User: The target is an auxin responsive protein from the grass family, Poaceae, possibly a single domain of it.

Target sequence: MAKKIAPAANLKQILRRCSSLGRRQQQQGAVPRGHFPVYVGESRRRYVVPIACLEHPDFLVLLRKAEEEFGFEHDAVITLPCHEADFEALLAALTA

Starting minibinder sequence: MSIFIVVDFEFKDEDGEENDGILIFNVERQRLYVIVDGQGPYILDGSEKLDLTEEEAKEYAKEIMEEIKEVFEELGIKLKDEKIIEVN

Predicted starting complex, target first:
């Protein structure tokens, strides 16, 4: 029988680490404040997108598809299983 | 149908700088994403996908939302917005 997780302790650890590290990692890969990188398609083309994109249902559909296609053993990056053109159209719609 | 928790937040780091962040939790997959200014994603996987009815998943989402709010209050993190989003 599947067991519910208790994320509070893990969340505290993550947030304390973020506070301790500060913005130092913000300089890696030229990622501006309020943005994060994703990788798209078979080519794994890198896009840097606003964090606000993650609150949109259309983006969450892609995230769910990635979880279904790649399972639970992901790298520590977000890879989206869609064509670059489709992703670019989505970004244009979300940022308009 | 999947249920996601989405929480926008901000906090002041140990260097005194303000940071924006977002927390994503896929309820049925038990996968947690935490992304803050220039950091992340921090991804935590649950051991197994939950086999929940729609009603159980909605109730679990509410329970997790309350846990998140308690952590934010304990750590002095400002909650900006919270949503429970159903996607097809």
């Amino acid at each position: 029988m599947a067991k519910k997780i208790a994320p509070a302790a893990n969340l505290k650890q993550i947030l304390r680490r973020c506070s301790s590290l500060g913005r130092r990692q913000q300089q890696q890969g030229a990622v501006p404040r309020g943005h994060f990188p994703v990788y798209v398609g078979e080519s794994r083309r890198r896009y840097v997108v606003p964090i606000a994109c993650l609150e949109h249902p259309d983006f969450l559909v892609l995230l769910r598809k990635a979880e279904e296609e790649f399972g639970f053993e992901h790298d520590a990056v977000i890879t989206l299983p869609c064509h670059e053109a489709d992703f670019e159209a989505l970004l244009a719609a979300l940022t308009a | 149908m999947s249920i996601f928790i989405v929480v926008d937040f901000e906090f002041k780091d140990e260097d005194g700088e303000e940071n924006d962040g977002i927390l994503i939790f896929n309820v049925e997959r038990q996968r947690l994403y935490v992304i803050v200014d220039g950091q992340g994603p921090y991804i935590l996987d649950g051991s197994e996908k939950l086999d929940l009815t729609e009603e159980e998943a909605k109730e679990y989402a509410k329970e997790i939302m309350e846990e998140i709010k308690e952590v934010f209050e304990e750590l002095g993190i400002k909650l900006k917005d919270e949503k429970i989003i159903e996607v097809n």

Reply: Every structure and binding outcome here comes from computation, not from experiment.

User: What does glutamate in place of Val34 do, on the binder's third strand?

Reply: Val34 rests against target Ile14. The candidate ranks lower than the start, which remains the working design. The glutamate meets target Cys18 instead, the binder shifts, and its Phe9 leaves target Leu15. A charge is probably a poor match for this nonpolar surface.

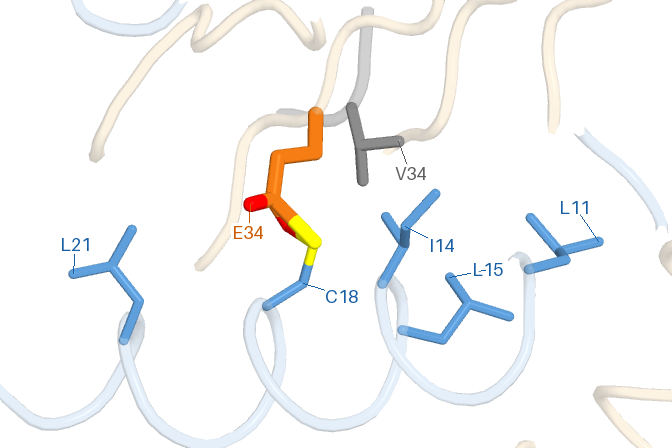
Glutamate (orange) in place of binder Val34 (gray), with target Leu11, Ile14, Leu15 and Cys18 in blue. Each close-up shows one of several predicted models, with close polar atoms joined by dashes; the description keeps to bonds found in a majority of the models.

User: And glutamine in place of Leu75, in the binder's helix?

Reply: Leu75 lies against target Lys12 and Leu15. Predicted binding is essentially unchanged, and leucine stays. Glutamine only grazes target Lys12 and Arg16, but new contacts elsewhere, including a salt bridge from binder Glu17 to target Arg23, may compensate.

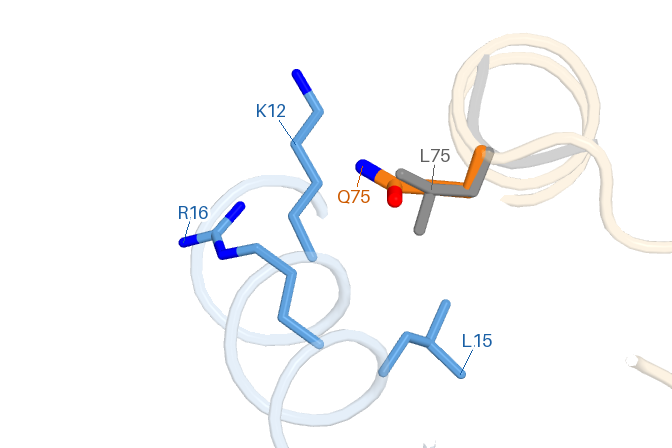
Glutamine in place of binder Leu75, near target Lys12, Leu15 and Arg16.

User: What about threonine in place of Asp13 together with lysine in place of Asp20?

Reply: On the binder's first strand, Asp13 touches target Ser19 and Gly22; on its second, Asp20 brushes target Arg33 and Ile51. This candidate ranks higher and becomes the working design. Threonine keeps the same partners, lysine grazes only Ile51, and binder Glu17 gains a salt bridge to target Arg33. Removing two acids from an acidic stretch may help it settle, though neither edit can be credited alone.

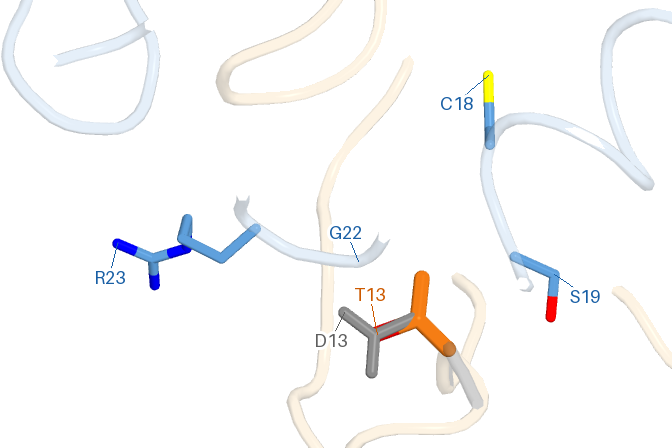
Threonine in place of binder Asp13, with target Cys18, Ser19, Gly22 and Arg23.

User: How about aspartate in place of Glu14, plus glutamate in place of Lys83?

Reply: Glu14, in a binder loop, touches target Ser19 and Ser20 and shares a backbone hydrogen bond with Ser19. Lys83, on the binder's fifth strand, forms a salt bridge with target Glu55. Predicted binding is reduced, so both edits are dropped. The binder shifts, leaving the aspartate without a stable partner and pairing the new glutamate with target Arg33. Reversing a charge beside target Glu55 could contribute, as could shortening the loop side chain.

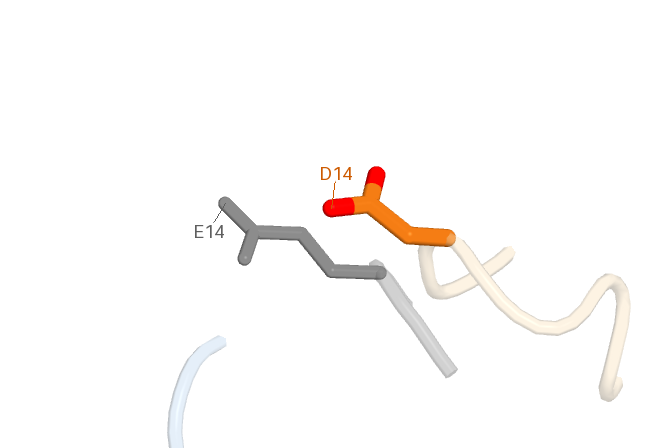
Aspartate in place of binder Glu14, with the previous binder overlaid on the new pose.

User: What happens with glutamate in place of Val71?

Reply: From the binder's helix, Val71 contacts target Ala8, Leu11 and Lys12. The candidate ranks about level, and valine is retained. Glutamate keeps Ala8 and Lys12 but loses Leu11. The lysine's positive charge may make an acid tolerable here.

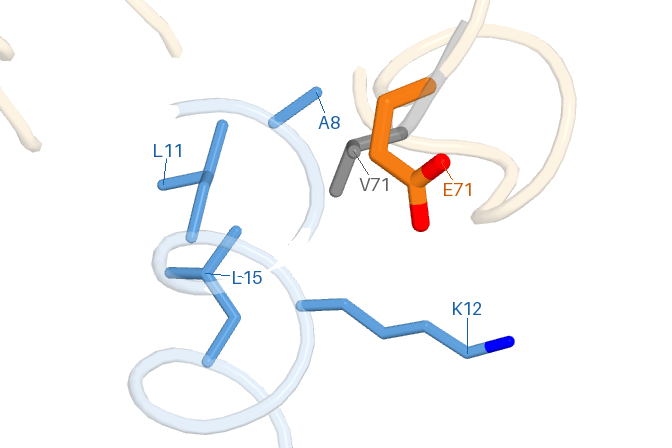
Glutamate in place of binder Val71, beside target Ala8, Leu11, Lys12 and Leu15.

User: And phenylalanine in place of Leu32, on the binder's third strand?

Reply: Leu32 has only a glancing contact with target Leu11. Predicted binding is about the same, so the edit is left out. The ring reaches target Ile5 and Pro7, while binder Ile68 loses target Leu11, suggesting a trade of one patch of packing for another.

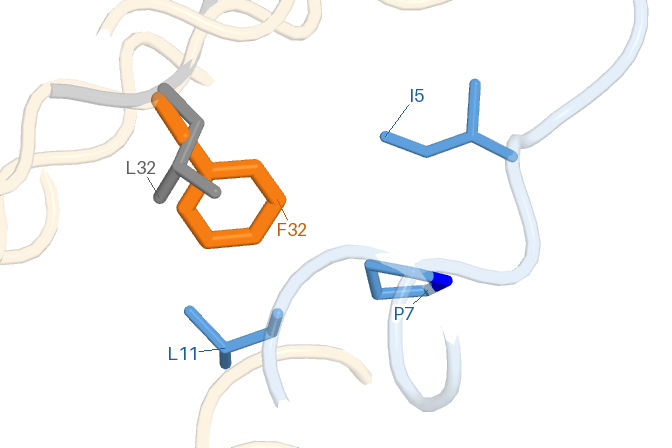
Phenylalanine in place of binder Leu32, with target Ile5, Pro7 and Leu11.

User: What about alanine in place of Phe4, on the binder's first strand?

Reply: Phe4 lays its ring against Leu60 and Arg64 of a target helix. This candidate ranks far lower and is set aside. Alanine makes no lasting contact with the target, probably because a methyl group cannot cover the leucine and the arginine's hydrocarbon stem as the ring does.

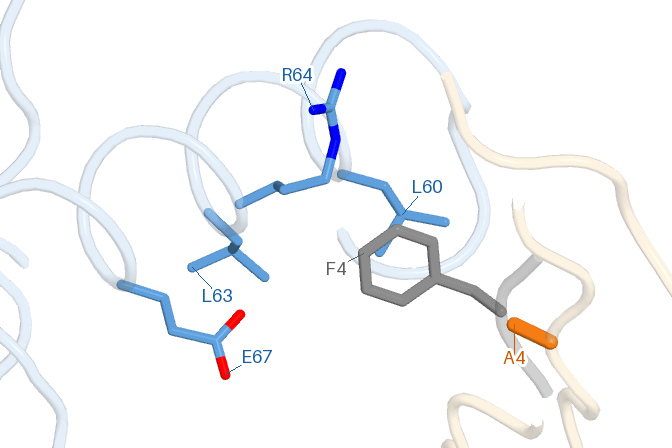
Alanine in place of binder Phe4, with target Leu60, Leu63, Arg64 and Glu67.

User: How does proline in place of Asp45 fare?

Reply: Asp45 sits in a binder loop, skimming target Phe72, Glu73 and His74. Predicted binding is improved, and proline joins the working design. It settles against Glu73 and His74, while the backbone of binder Ile43 gains a hydrogen bond to target His74 and binder Arg31 pairs with target Asp75. Proline may stiffen the loop while removing a negative charge from beside an acidic target segment.

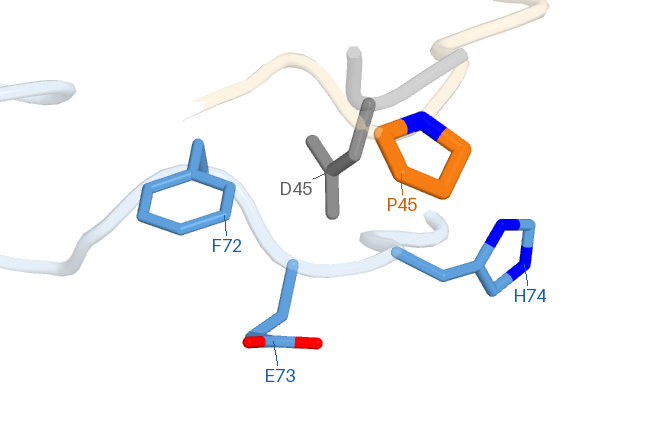
Proline in place of binder Asp45, beside target Phe72, Glu73 and His74.

User: And glutamate in place of Asp37, in another binder loop?

Reply: Asp37 forms a salt bridge with target Arg33 and a hydrogen bond to the backbone of target Gly34. The ranking hardly moves, so aspartate stays. Glutamate preserves both interactions, which suggests there is room for either length of acid.

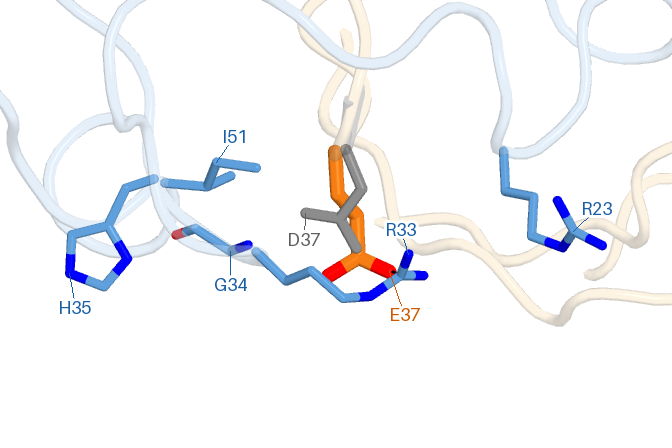
Glutamate in place of binder Asp37, near target Arg33, Gly34 and His35.

User: What does methionine in place of Phe72 do, in the binder's helix?

Reply: That phenylalanine leans on target Leu15. Predicted binding is effectively unchanged, and the edit is not adopted. Methionine touches the same leucine, so a long, flexible nonpolar chain can apparently stand in for the ring.

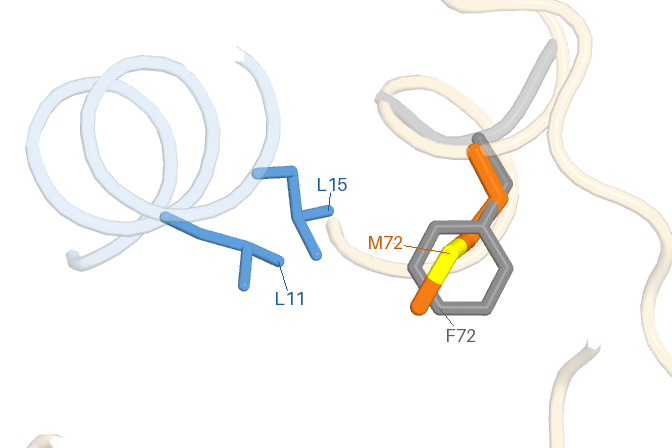
Methionine in place of binder Phe72, with target Leu11 and Leu15.

User: What about arginine in place of Glu28?

Reply: This binder loop residue has no consistent target partner. The candidate ranks higher and becomes the working design. Arginine has no partner either, although binder Arg29 now touches target Phe72 and binder Ile35 reaches target Ile78. Direct contacts do not explain the gain; weaker repulsion from the target's acidic residues is one possibility.

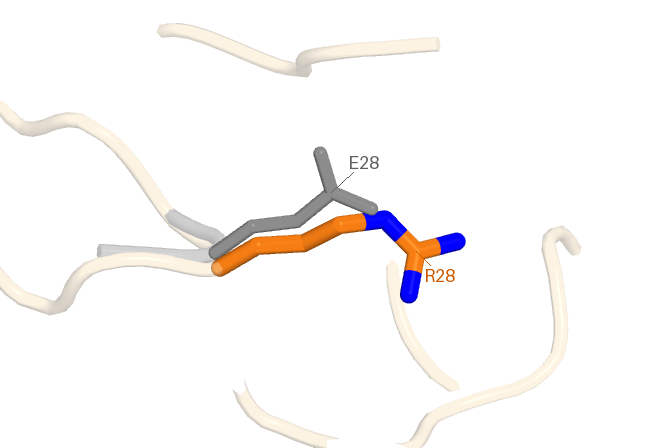
Arginine in place of binder Glu28, with no target residue near enough to show.

User: And arginine in place of Lys20, on the binder's second strand?

Reply: Lys20 just brushes target Ile51. Predicted binding is reduced, and lysine remains. Arginine makes the same faint contact, while binder Ile35 and Ile43 both lose target Ile78. Nothing at the edited position clearly accounts for the drop.

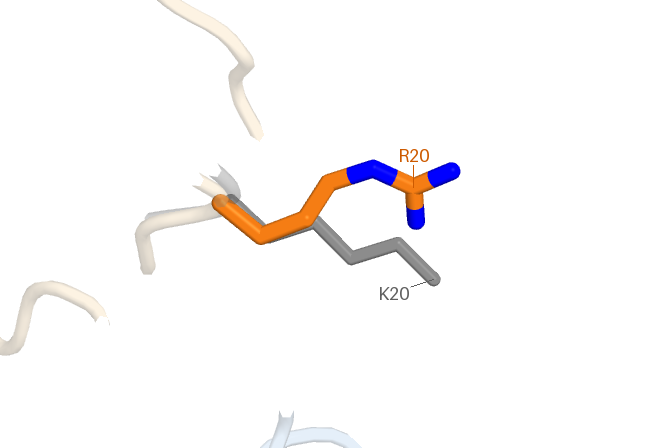
Arginine in place of binder Lys20, with no target residue near enough to show.

User: What happens with methionine in place of Leu75?

Reply: In the working design, this helix leucine contacts target Lys12, Leu15 and Arg16. The candidate ranks lower and is discarded. Methionine keeps those partners, but binder Gln30 loses its hold on target Lys3 and Lys4. Since glutamine is tolerated in the starting design with less contact, local packing does not explain this result.

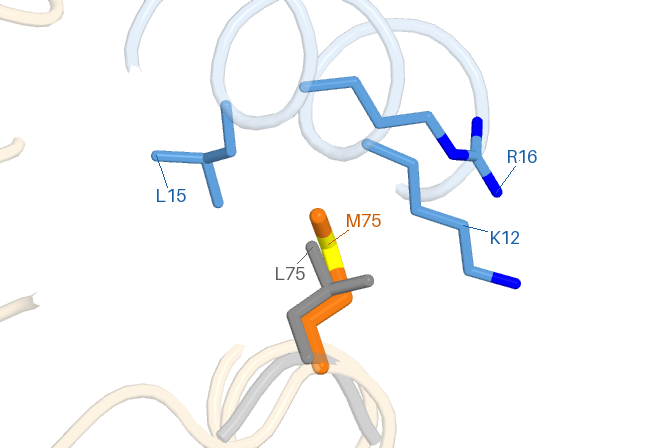
Methionine in place of binder Leu75, near target Lys12, Leu15 and Arg16.

User: How about valine in place of Ile35, on the binder's third strand?

Reply: Ile35 nestles among target Phe36, Ile51, Leu54 and Ile78. Predicted binding is sharply reduced, so isoleucine stays. Valine loses that whole cluster and touches target Pro37 instead. Though only one carbon smaller, it seems too short to fill this hydrophobic site.

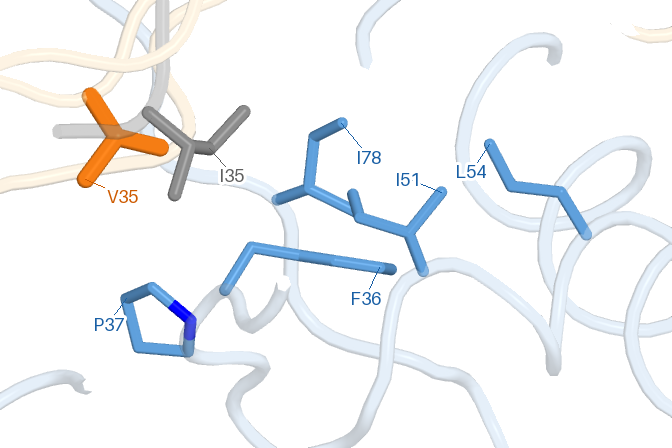
Valine in place of binder Ile35, with target Phe36, Pro37, Ile51, Leu54 and Ile78.

User: And isoleucine in place of Phe72, in the binder's helix?

Reply: The ring still rests on target Leu15. This candidate ranks far lower, and phenylalanine is kept. Isoleucine scarcely reaches the leucine. Given that methionine is tolerated, the position probably needs reach as well as hydrophobicity, which a shorter chain branching near the backbone supplies poorly.

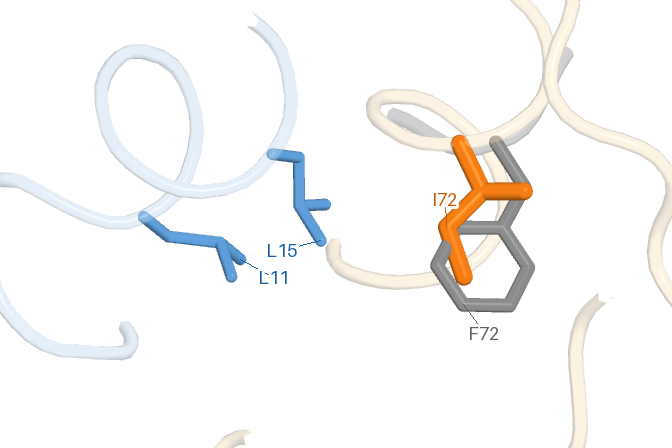
Isoleucine in place of binder Phe72, with target Leu11 and Leu15.

User: What about glutamate in place of Asp37 along with glutamate in place of Gly40?

Reply: Both sit in a binder loop, where Asp37 holds target Arg33 and Gly34, and Gly40 grazes target Gln26 and Gln27. The pair ranks lower, and neither edit is kept. Binder Glu37 preserves the old interactions and Glu40 gains a salt bridge to target Arg46, but binder Gly46 loses its backbone hydrogen bond with target Phe72. Because Glu37 alone is neutral in an earlier working design, suspicion falls on replacing the glycine, whose flexibility the loop may need.

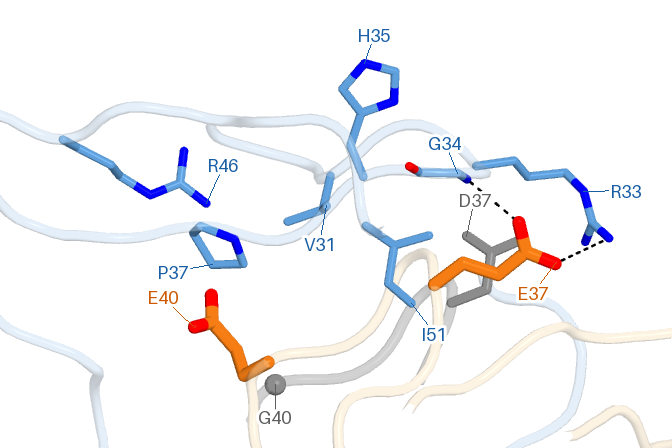
Glutamates in place of binder Asp37 and Gly40, near target Arg33, Gly34 and Arg46.

User: What does tyrosine in place of Phe9 do, on the binder's first strand?

Reply: Phe9 presses against target Leu15. Predicted binding is greatly reduced, and the working design stands. Tyrosine still touches Leu15, but binder Glu17 loses its salt bridge to target Arg33, and binder Arg29 and Arg31 no longer lie against target Phe72. The local contact does not explain the drop, though burying a hydroxyl among nonpolar groups could be costly.

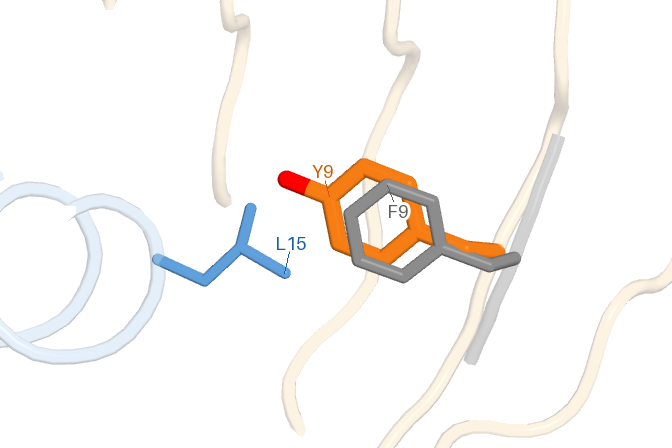
Tyrosine in place of binder Phe9 beside target Leu15, with the previous binder overlaid on the new pose.

User: Which design comes out best overall?

Reply: The working design carrying Thr13, Lys20, Arg28 and Pro45 ranks far higher than the start, and its interface is predicted with confidence.

Its sequence: MSIFIVVDFEFKTEDGEENKGILIFNVRRQRLYVIVDGQGPYILPGSEKLDLTEEEAKEYAKEIMEEIKEVFEELGIKLKDEKIIEVN

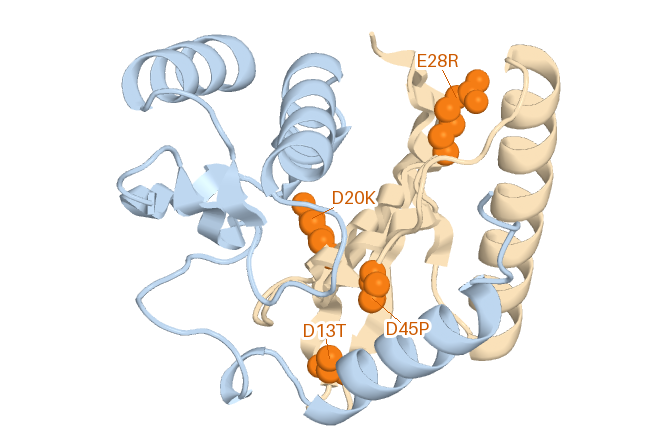
The final complex, with the target pale blue, the binder pale orange and side chains that differ from the start as orange spheres.

User: What does this target want from a binder?

Reply: The predictions favor closely fitted nonpolar side chains. These include a ring at binder position 4 against target Leu60 and Arg64, and isoleucine at binder position 35 among target Phe36, Ile51, Leu54 and Ile78. Facing target Ile14 and Leu15, they favor the binder's Val34, its Phe9, and phenylalanine or methionine at its position 72.

Around that core, the favored binder has either acid at position 37 for target Arg33, and proline at 45 against target Glu73 and His74. It also sheds negative charge through Arg28 and the Thr13 and Lys20 pair. Binder positions 32 and 71 show some latitude.

The predictions argue most strongly against shrinking binder Phe4 or Ile35, adding a hydroxyl to its Phe9, or putting isoleucine at 72. They also disfavor a binder with glutamate at 34, arginine at 20, methionine at 75, Asp14 paired with Glu83, or Glu37 paired with Glu40. At the nonpolar core, exact shape appears to matter enough that even a conservative edit can cost much of the predicted binding.